# Editing a nanobody against acyl carrier protein

The target was acyl carrier protein from Alphaproteobacteria.

Target sequence: METVDQEVRSRISAALQEIVGRPVAVADETDIVNDLGLDSLAIMNFVMALEDEYDISMPLDRMAEVQTVGDLVRTIEELRGDSRK

Starting nanobody, numbered sequentially rather than by an antibody scheme: DVQLVESGGGSVQAGGSLRLSCAASGKTISTYTVGWFRQAPGKEREGVAAGDWRGGRTYYADSVKGRFTVSLDNAENTVYLQMNSLKPEDTALYYCAAVRGAGLFIFIAEFYDYWGQGTQVTVSS

Backbone model:
């Protein structure tokens, strides 16, 4: 559990750092849009990169509830866990 | 379906203020995420402000932070965009839009289902 959570969080942080072009401190409460200043293209590229990384599809109704890094981690774990079972 | 009608646009000198209204009918607007978008001639449509009323969050583009405020009047089923300290670069056609939830896509116009007709804002120097 912690290992999977740590792995997902680390990859999210790395993907954000690539897009922002600087180190970013992320926490579960970090609001991806408000706290990181990402524009629409950056957001779309970020989501697509995570879908490719984890071989998952993020349905719009699930993504509508994702605002923070913590929300995103939980969503990825759920989608990844469903496909592994 | 929800229907949205913008009003309150007009011409104003730089430094002035305007308040745009997005009046909703058909559905209770507080159950939607409402985004304000603008498009200047020859430019891409861009998100400027949004409210996720169920989550209690508001969002602002960097270019408008501290100057624009989005708010909700439940009694009038209306969302407002208060625009202060207006600059000529704020000149655009302003739209309100609504969707059940936008998540990360709060400023991505293609994810919004319902749109108003737009109201023109012109800021002269």
């Amino acid at each position: 559990m912690e290992t999977v959570d740590q792995e997902v969080r680390s990859r999210i942080s790395a993907a954000l750092q690539e897009i922002v072009g600087r180190p970013v401190a992320v926490a579960d409460e970090t609001d991806i849009v408000n706290d990181l200043g990402l524009d629409s293209l950056a957001i779309m590229n970020f989501v697509m990169a995570l879908e490719d990384e984890y071989d998952i599809s993020m349905p719009l109704d699930r993504m509508a509830e994702v605002q923070t890094v913590g929300d995103l981690v939980r969503t990825i774990e759920e989608l990844r866990g469903d496909s592994r079972k | 379906d929800v229907q949205l009608v913008e009003s309150g646009g007009g011409s104003v000198q730089a430094g002035g203020s305007l308040r745009l209204s997005c009046a909703a009918s058909g559905k209770t607007i507080s159950t939607y995420t409402v985004g304000w978008f603008r498009q200047a001639p020859g430019k891409e449509r861009e998100g400027v402000a949004a409210g996720d009323w169920r989550g209690g969050r508001t969002y602002y583009a960097d270019s408008v932070k501290g100057r624009f405020t989005v708010s909700l009047d439940n009694a009038e089923n209306t969302v407002y965009l208060q625009m202060n300290s207006l600059k000529p670069e704020d000149t655009a056609l302003y739209y309100c839009a609504a969707v059940r939830g936008a998540g990360l896509f709060i400023f991505i116009a293609e994810f919004y289902d319902y749109w108003g007709q737009g109201t023109q804002v012109t800021v002269s120097s």

All structures and binding outcomes here came from computed models of the complex, not from measurements.

## 1. D52->E, G101->K, I108->M

Checked in silico, this mutant looked like an upgrade on the start and became the running best. In the binder's CDR3, G101 had only grazed target A64, whereas K101 formed a salt bridge with target E65. M108 kept the isoleucine's packing against target S40 and M44. In CDR2, E52 lost the aspartate's hydrogen bond to target Q67. Binder L104 and F105 also lost packing against target M63 and V47, respectively. The new charge pair may have outweighed these losses, though no edit was isolated.

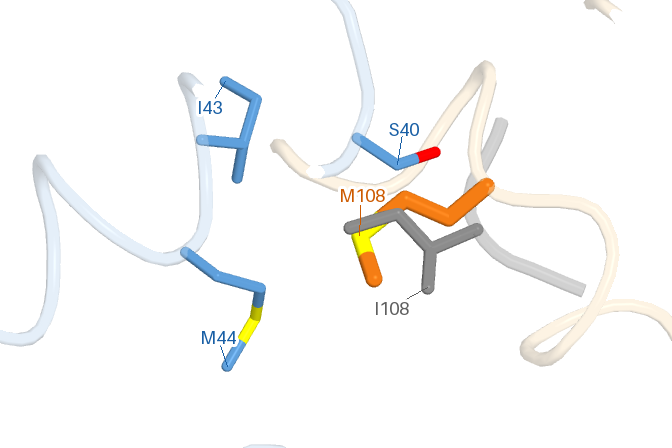
I108->M beside target S40, I43 and M44, with the old side chain gray, the new one orange and target residues blue. Each close-up shows one of several predicted models, with close polar atoms joined by dashes; the text counts only contacts that most of the models share.

## 2. R57->K, F107->L

These edits appeared to improve predicted binding and were carried forward. K57 preserved the salt bridge to target D31 but dropped arginine's hydrogen bond to target Q67. F107 had rested against target V33 and made a backbone hydrogen bond to S40; L107 merely brushed S40. Binder I106 also lost its packing against V33. These contact losses did not explain the gain.

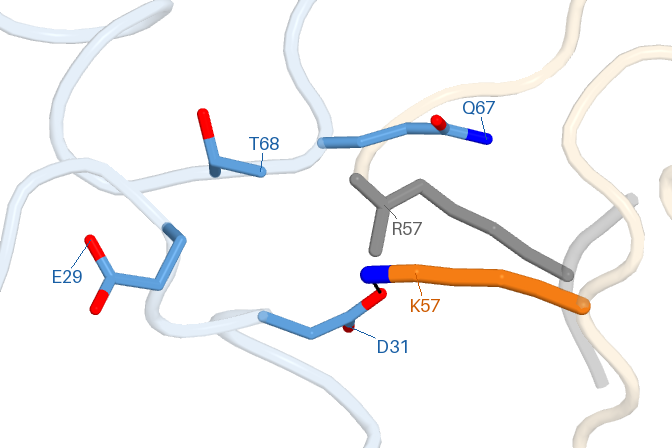
R57->K near target E29, D31, Q67 and T68.

## 3. Y59->T, M108->F

This mutant was predicted to be a far worse binder than the running best, and it could not be placed reliably on the target. Y59 had hydrogen-bonded to target D31 and lain across D31, V33 and N34, a span threonine was probably too short to cover. A rigid ring may also have suited target S40 and M44 less well than the flexible M108.

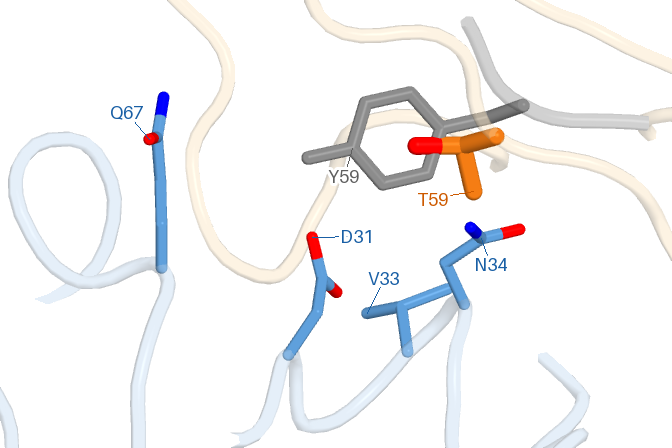
Y59->T with target D31, V33, N34 and Q67.

## 4. A102->F, G103->Y, L104->M

In predicted binding, the running best had a large advantage over this mutant. The backbones of binder G103 and L104 had hydrogen-bonded to those of target A64 and V66, with the leucine against target I32 and V66. Backbone pairing requires close approach, which two added rings might have obstructed, but there was no trustworthy pose to show this.

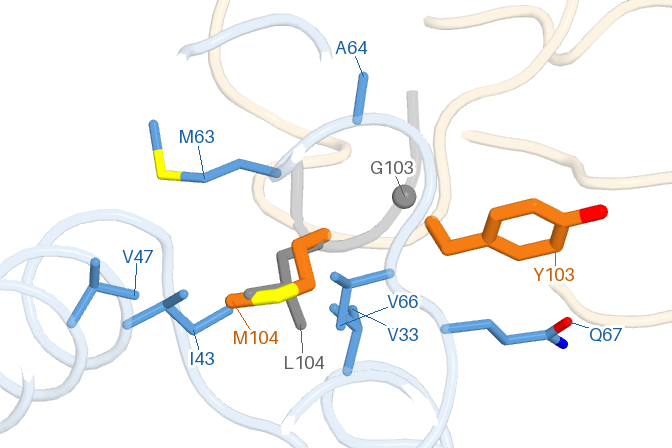
L104->M and G103->Y among target residues including M63, A64 and V66.

## 5. I106->V, F111->Y

Checked computationally, this pair looked like a severe downgrade, with no dependable binding geometry. Valine shortened a side chain that had only just reached target V33, while tyrosine added a polar hydroxyl to the ring lying against target L60. Either edit, or both, could have been responsible.

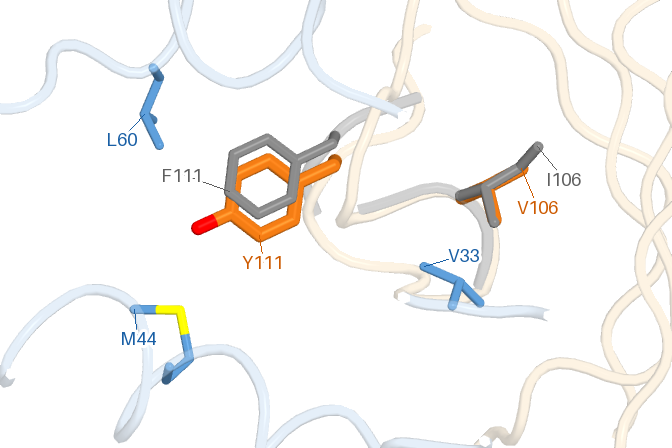
F111->Y and I106->V with target V33, M44 and L60.

## 6. G103->S, F105->L, F111->Y

These edits appeared to impair modelled binding greatly and left the pose uncertain. Serine added a side chain where the binder's backbone met target A64, and leucine replaced a ring that had touched target I43, M44, L60 and M63. F111->Y was shared with the previous mutant, which made it a suspect without proving it harmful.

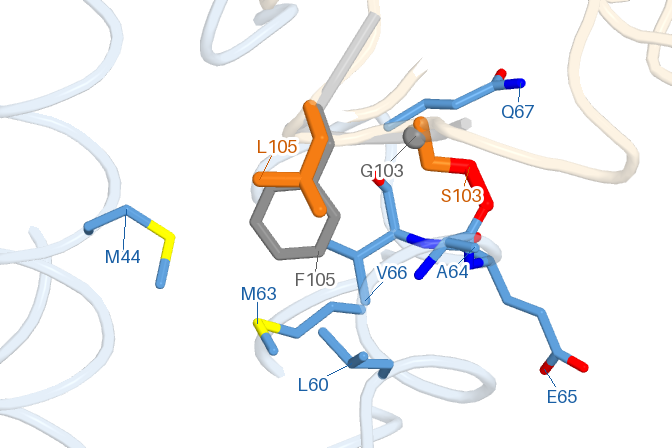
F105->L and G103->S near target M44, L60, M63 and A64.

## 7. M108->S

The M108->S mutant was computed to bind far worse than the running best, and no convincing complex emerged. Methionine had packed against S40 and M44 on a target helix, as isoleucine had before it. Small, polar serine probably left that surface uncovered, suggesting a need for hydrophobic bulk here.

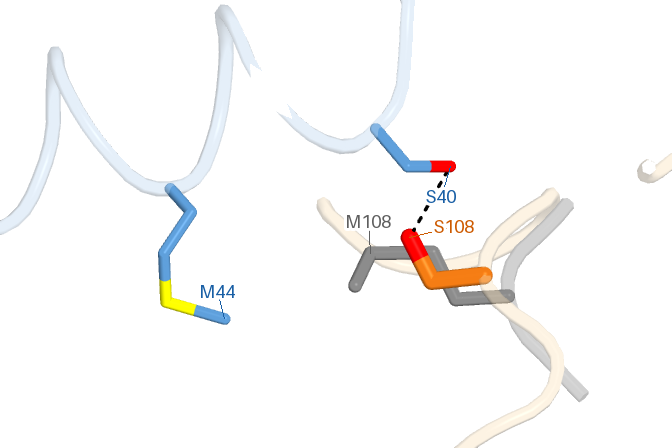
M108->S facing target S40 and M44.

## 8. F105->L

Against the running best, the predicted advantage went to F105->L, and the edit was kept. Leucine gave up the ring's contacts with target I43, M44 and L60 and sat against M63 and A64. Meanwhile, binder L104 gained a backbone hydrogen bond to target M63, binder I106 regained target V33, and binder M108 reached target I43. The smaller side chain seemingly let its neighbours settle closer. The result also implied that mutant 6 had suffered from its other edits or from the combination.

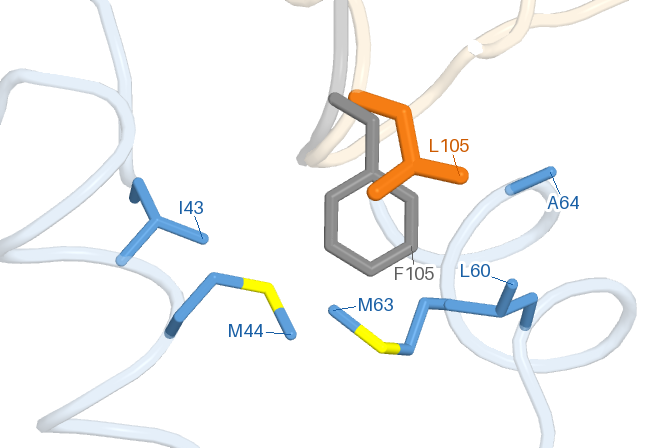
F105->L amid target I43, M44, L60, M63 and A64.

## 9. I106->Y, F111->R

In silico, these edits looked like a major downgrade. I106 had leaned on target V33 and F111 on target L60, both nonpolar partners. Tyrosine may have crowded the first site, or arginine's charge may have been unwelcome at the second; the modelled placement was too uncertain to tell.

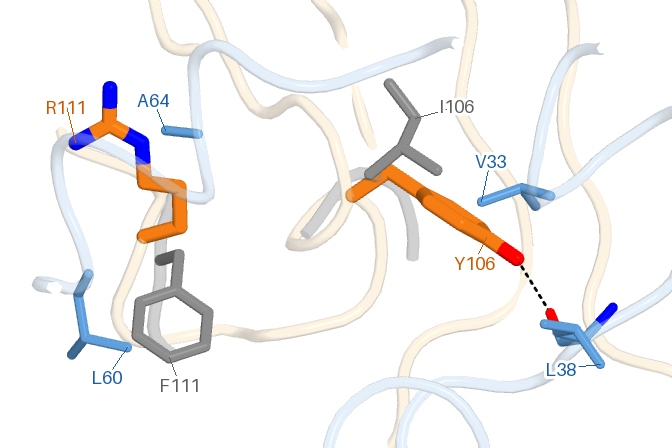
I106->Y and F111->R with target V33, L38, L60 and A64.

## 10. Y59->Q, L104->V

This pair appeared to weaken predicted binding sharply, leaving no well-defined pose. Glutamine could offer hydrogen bonds like those Y59 had made to target D31 and Q67, but no ring to lay over V33 and N34. Valine probably lacked the reach of L104 toward target I32, I43 and V66. The two effects could not be separated.

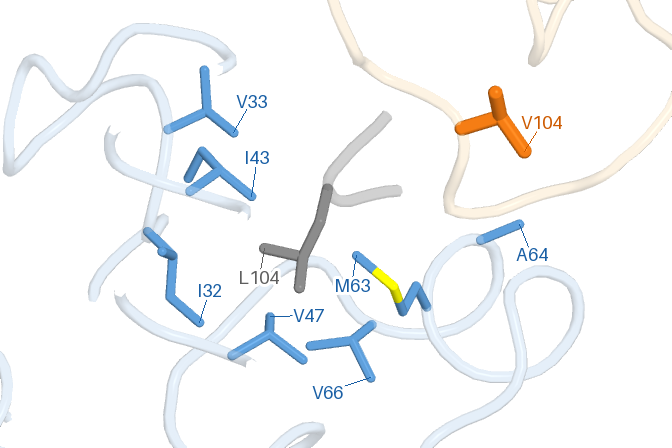
L104->V, laid onto the earlier design's pose, near target I32, I43, M63 and V66.

## 11. Y59->W

The Y59->W mutant was a worse predicted binder than the running best. Tryptophan still hydrogen-bonded to target D31 and covered V33 and N34, but it traded the hydrogen bond to target Q67 for packing. Binder K57 lost its salt bridge to D31, and binder M108 lost target I43. The larger ring apparently fitted at the expense of the surrounding polar network.

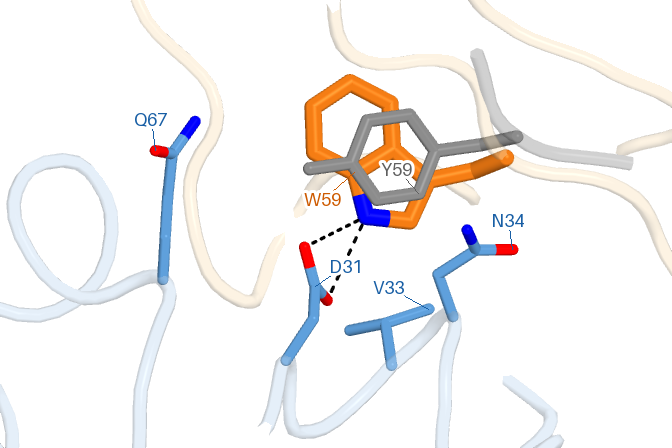
Y59->W beside target D31, V33, N34 and Q67.

## 12. T58->V, L104->F

Between this mutant and the running best, modelled binding favored the running best. V58 retained the hydrogen bond to target N34, which ran through the binder's backbone. F104 added contacts with target V47 and M63 but lost the backbone bond to M63, while binder L105 and M108 lost target A64 and I43, respectively. Extra bulk may have displaced the loop, although T58->V could also have contributed.

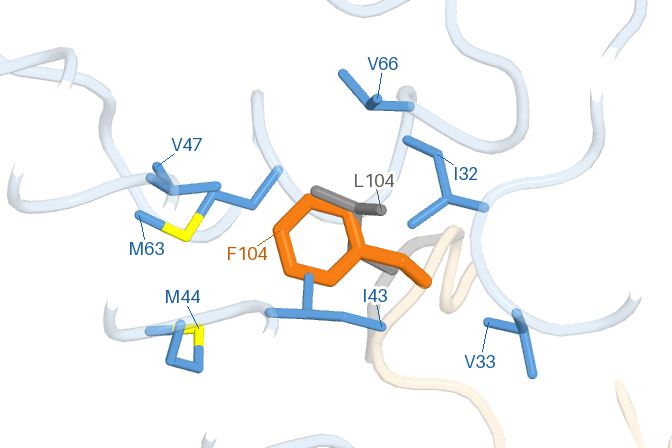
L104->F among target I32, I43, V47, M63 and V66.

## 13. G103->N, L105->F, F111->L

When modelled, this trio looked like a steep downgrade and gave no reliable arrangement. L105->F undid an earlier gain, and F111->L shrank the side chain at target L60. Asparagine replaced the glycine paired with target A64, perhaps restricting the backbone there, but the cause remained unresolved.

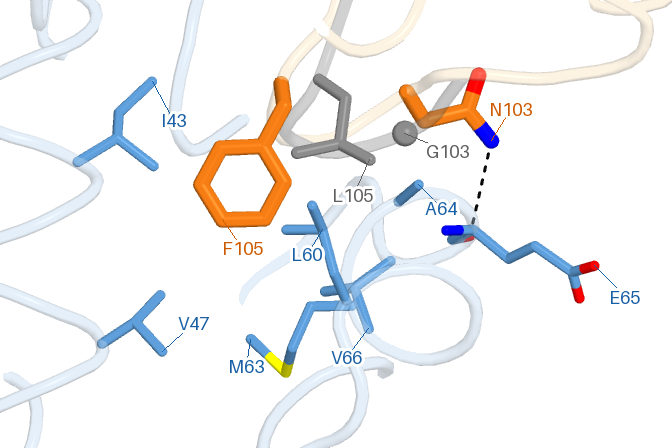
L105->F and G103->N near target I43, L60, M63 and A64.

## 14. F111->P

F111->P appeared to improve computed binding and joined the running best. Proline abandoned the ring's contact with target L60 and found no steady partner. Elsewhere, binder E52 gained a hydrogen bond to target Q67 and binder L104 packed against target M63, though binder L105 lost target A64. The benefit was plausibly indirect, through proline's constraint on loop shape. Losing the phenylalanine was therefore not, by itself, enough to explain the earlier setbacks involving this position.

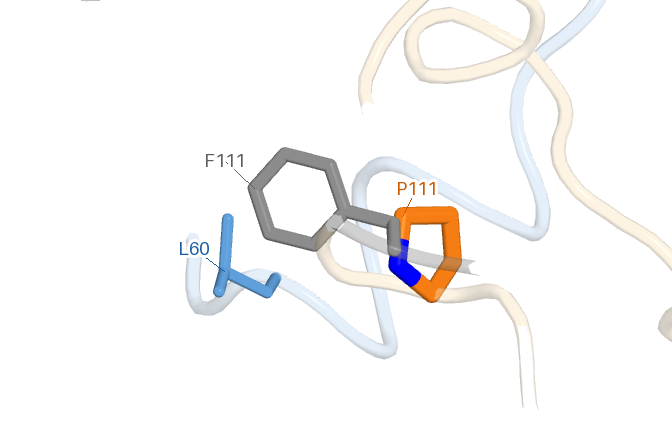
F111->P with target L60.

## 15. Y59->W, L104->F, I106->K

This mutant was predicted to bind far worse than the running best, with no credible docked pose. Y59->W and L104->F had each accompanied lost hydrogen bonds before, to target Q67 and M63 respectively. I106->K additionally put a charge where isoleucine had met nonpolar target V33, possibly compounding the cost.

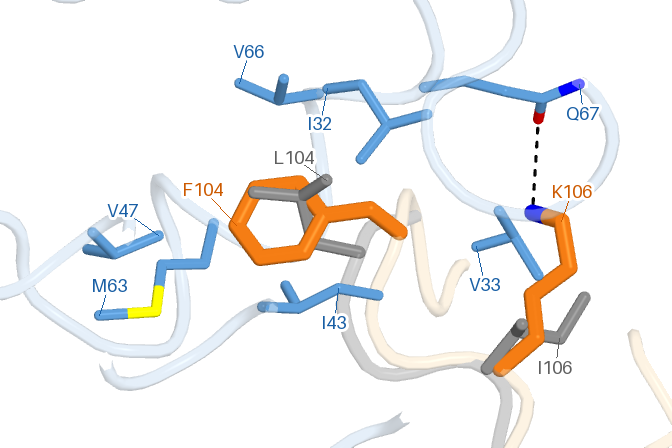
L104->F and I106->K near target I32, V33, I43 and V66.

## 16. Y59->V, A102->I, L104->I

The predicted advantage lay heavily with the running best, and the mutant's position on the target was unresolved. Valine removed the ring and hydroxyl that had engaged target D31 and Q67. Isoleucine added bulk where A102 had skimmed target M63 and A64. At binder position 104, it moved the side-chain branch nearer the backbone, which might have disturbed pairing with target M63 and V66.

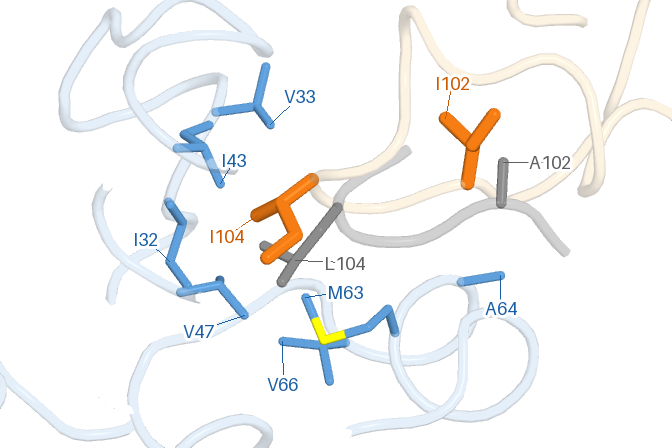
L104->I and A102->I with target I32, I43, M63, A64 and V66.

## 17. Y59->W, K101->I, L104->M

Checked in silico, these edits looked like a downgrade. I101 forfeited the salt bridge to target E65, and neither W59 nor binder E52 kept a hydrogen bond to target Q67. M104 exchanged target I43 for V47 and lost the backbone bond to target M63. A new backbone hydrogen bond from binder G103 to Q67, and packing of binder L107 against target V33, evidently did not compensate.

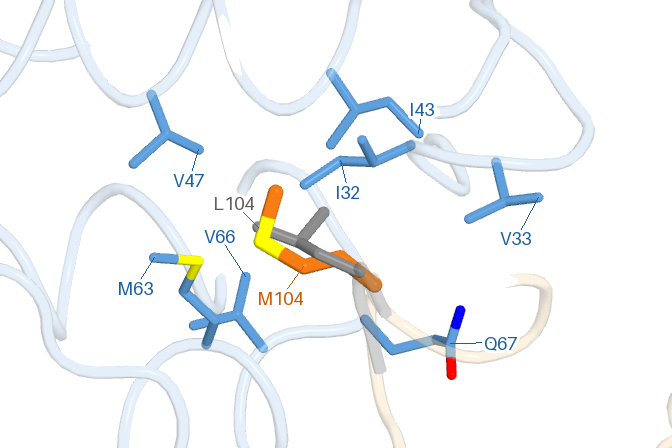
L104->M amid target I32, I43, V47, M63 and V66.

## What the predictions favored

Mutant 14 was the overall best, with a confidently modelled interface and far better predicted binding than the start. It carried D52->E, R57->K, G101->K, F105->L, F107->L, I108->M and F111->P.

Final sequence: DVQLVESGGGSVQAGGSLRLSCAASGKTISTYTVGWFRQAPGKEREGVAAGEWRGGKTYYADSVKGRFTVSLDNAENTVYLQMNSLKPEDTALYYCAAVRKAGLLILMAEPYDYWGQGTQVTVSS

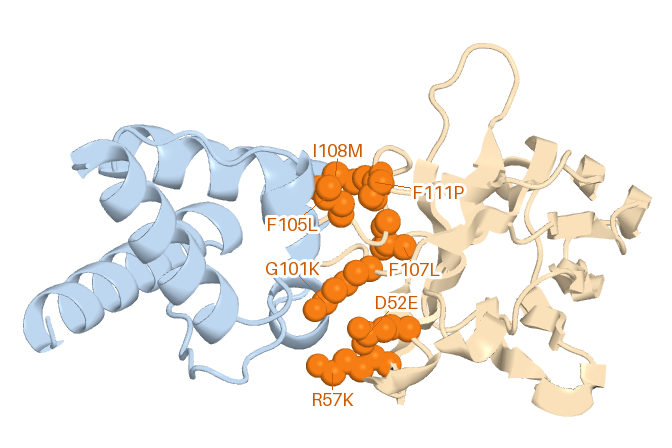
The final complex, with the target pale blue, the binder pale orange and side chains that differ from the start as orange spheres.

The predictions favored an aliphatic CDR3 core: L104 against target I32, I43, M63 and V66; L105 against target L60 and M63; I106 on target V33; and M108 over target S40, I43 and M44. Binder G103 and L104 anchored this loop by backbone pairing with target M63, A64 and V66. Every mutant that altered G103, L104 or I106 fared worse, although none of those edits was tested alone. At binder position 111, proline was preferred to phenylalanine despite making no steady contact.

Around that core, the best model had positive side chains facing target acids, K57 at D31 and K101 at E65. Binder Y59 supplied both a ring for packing and hydrogen bonds to target D31 and Q67, supported by bonds from binder E52 to Q67 and from the binder's T58 backbone to target N34.

Single edits argued against serine at binder position 108, tryptophan at 59 and phenylalanine at 105. Combined edits suggested, less firmly, avoiding added bulk at 102 to 104 and a ring or charge at 106. Overall, the predictions favored side chains large enough to cover the target's hydrophobic patch while leaving its backbone pairing with the binder intact.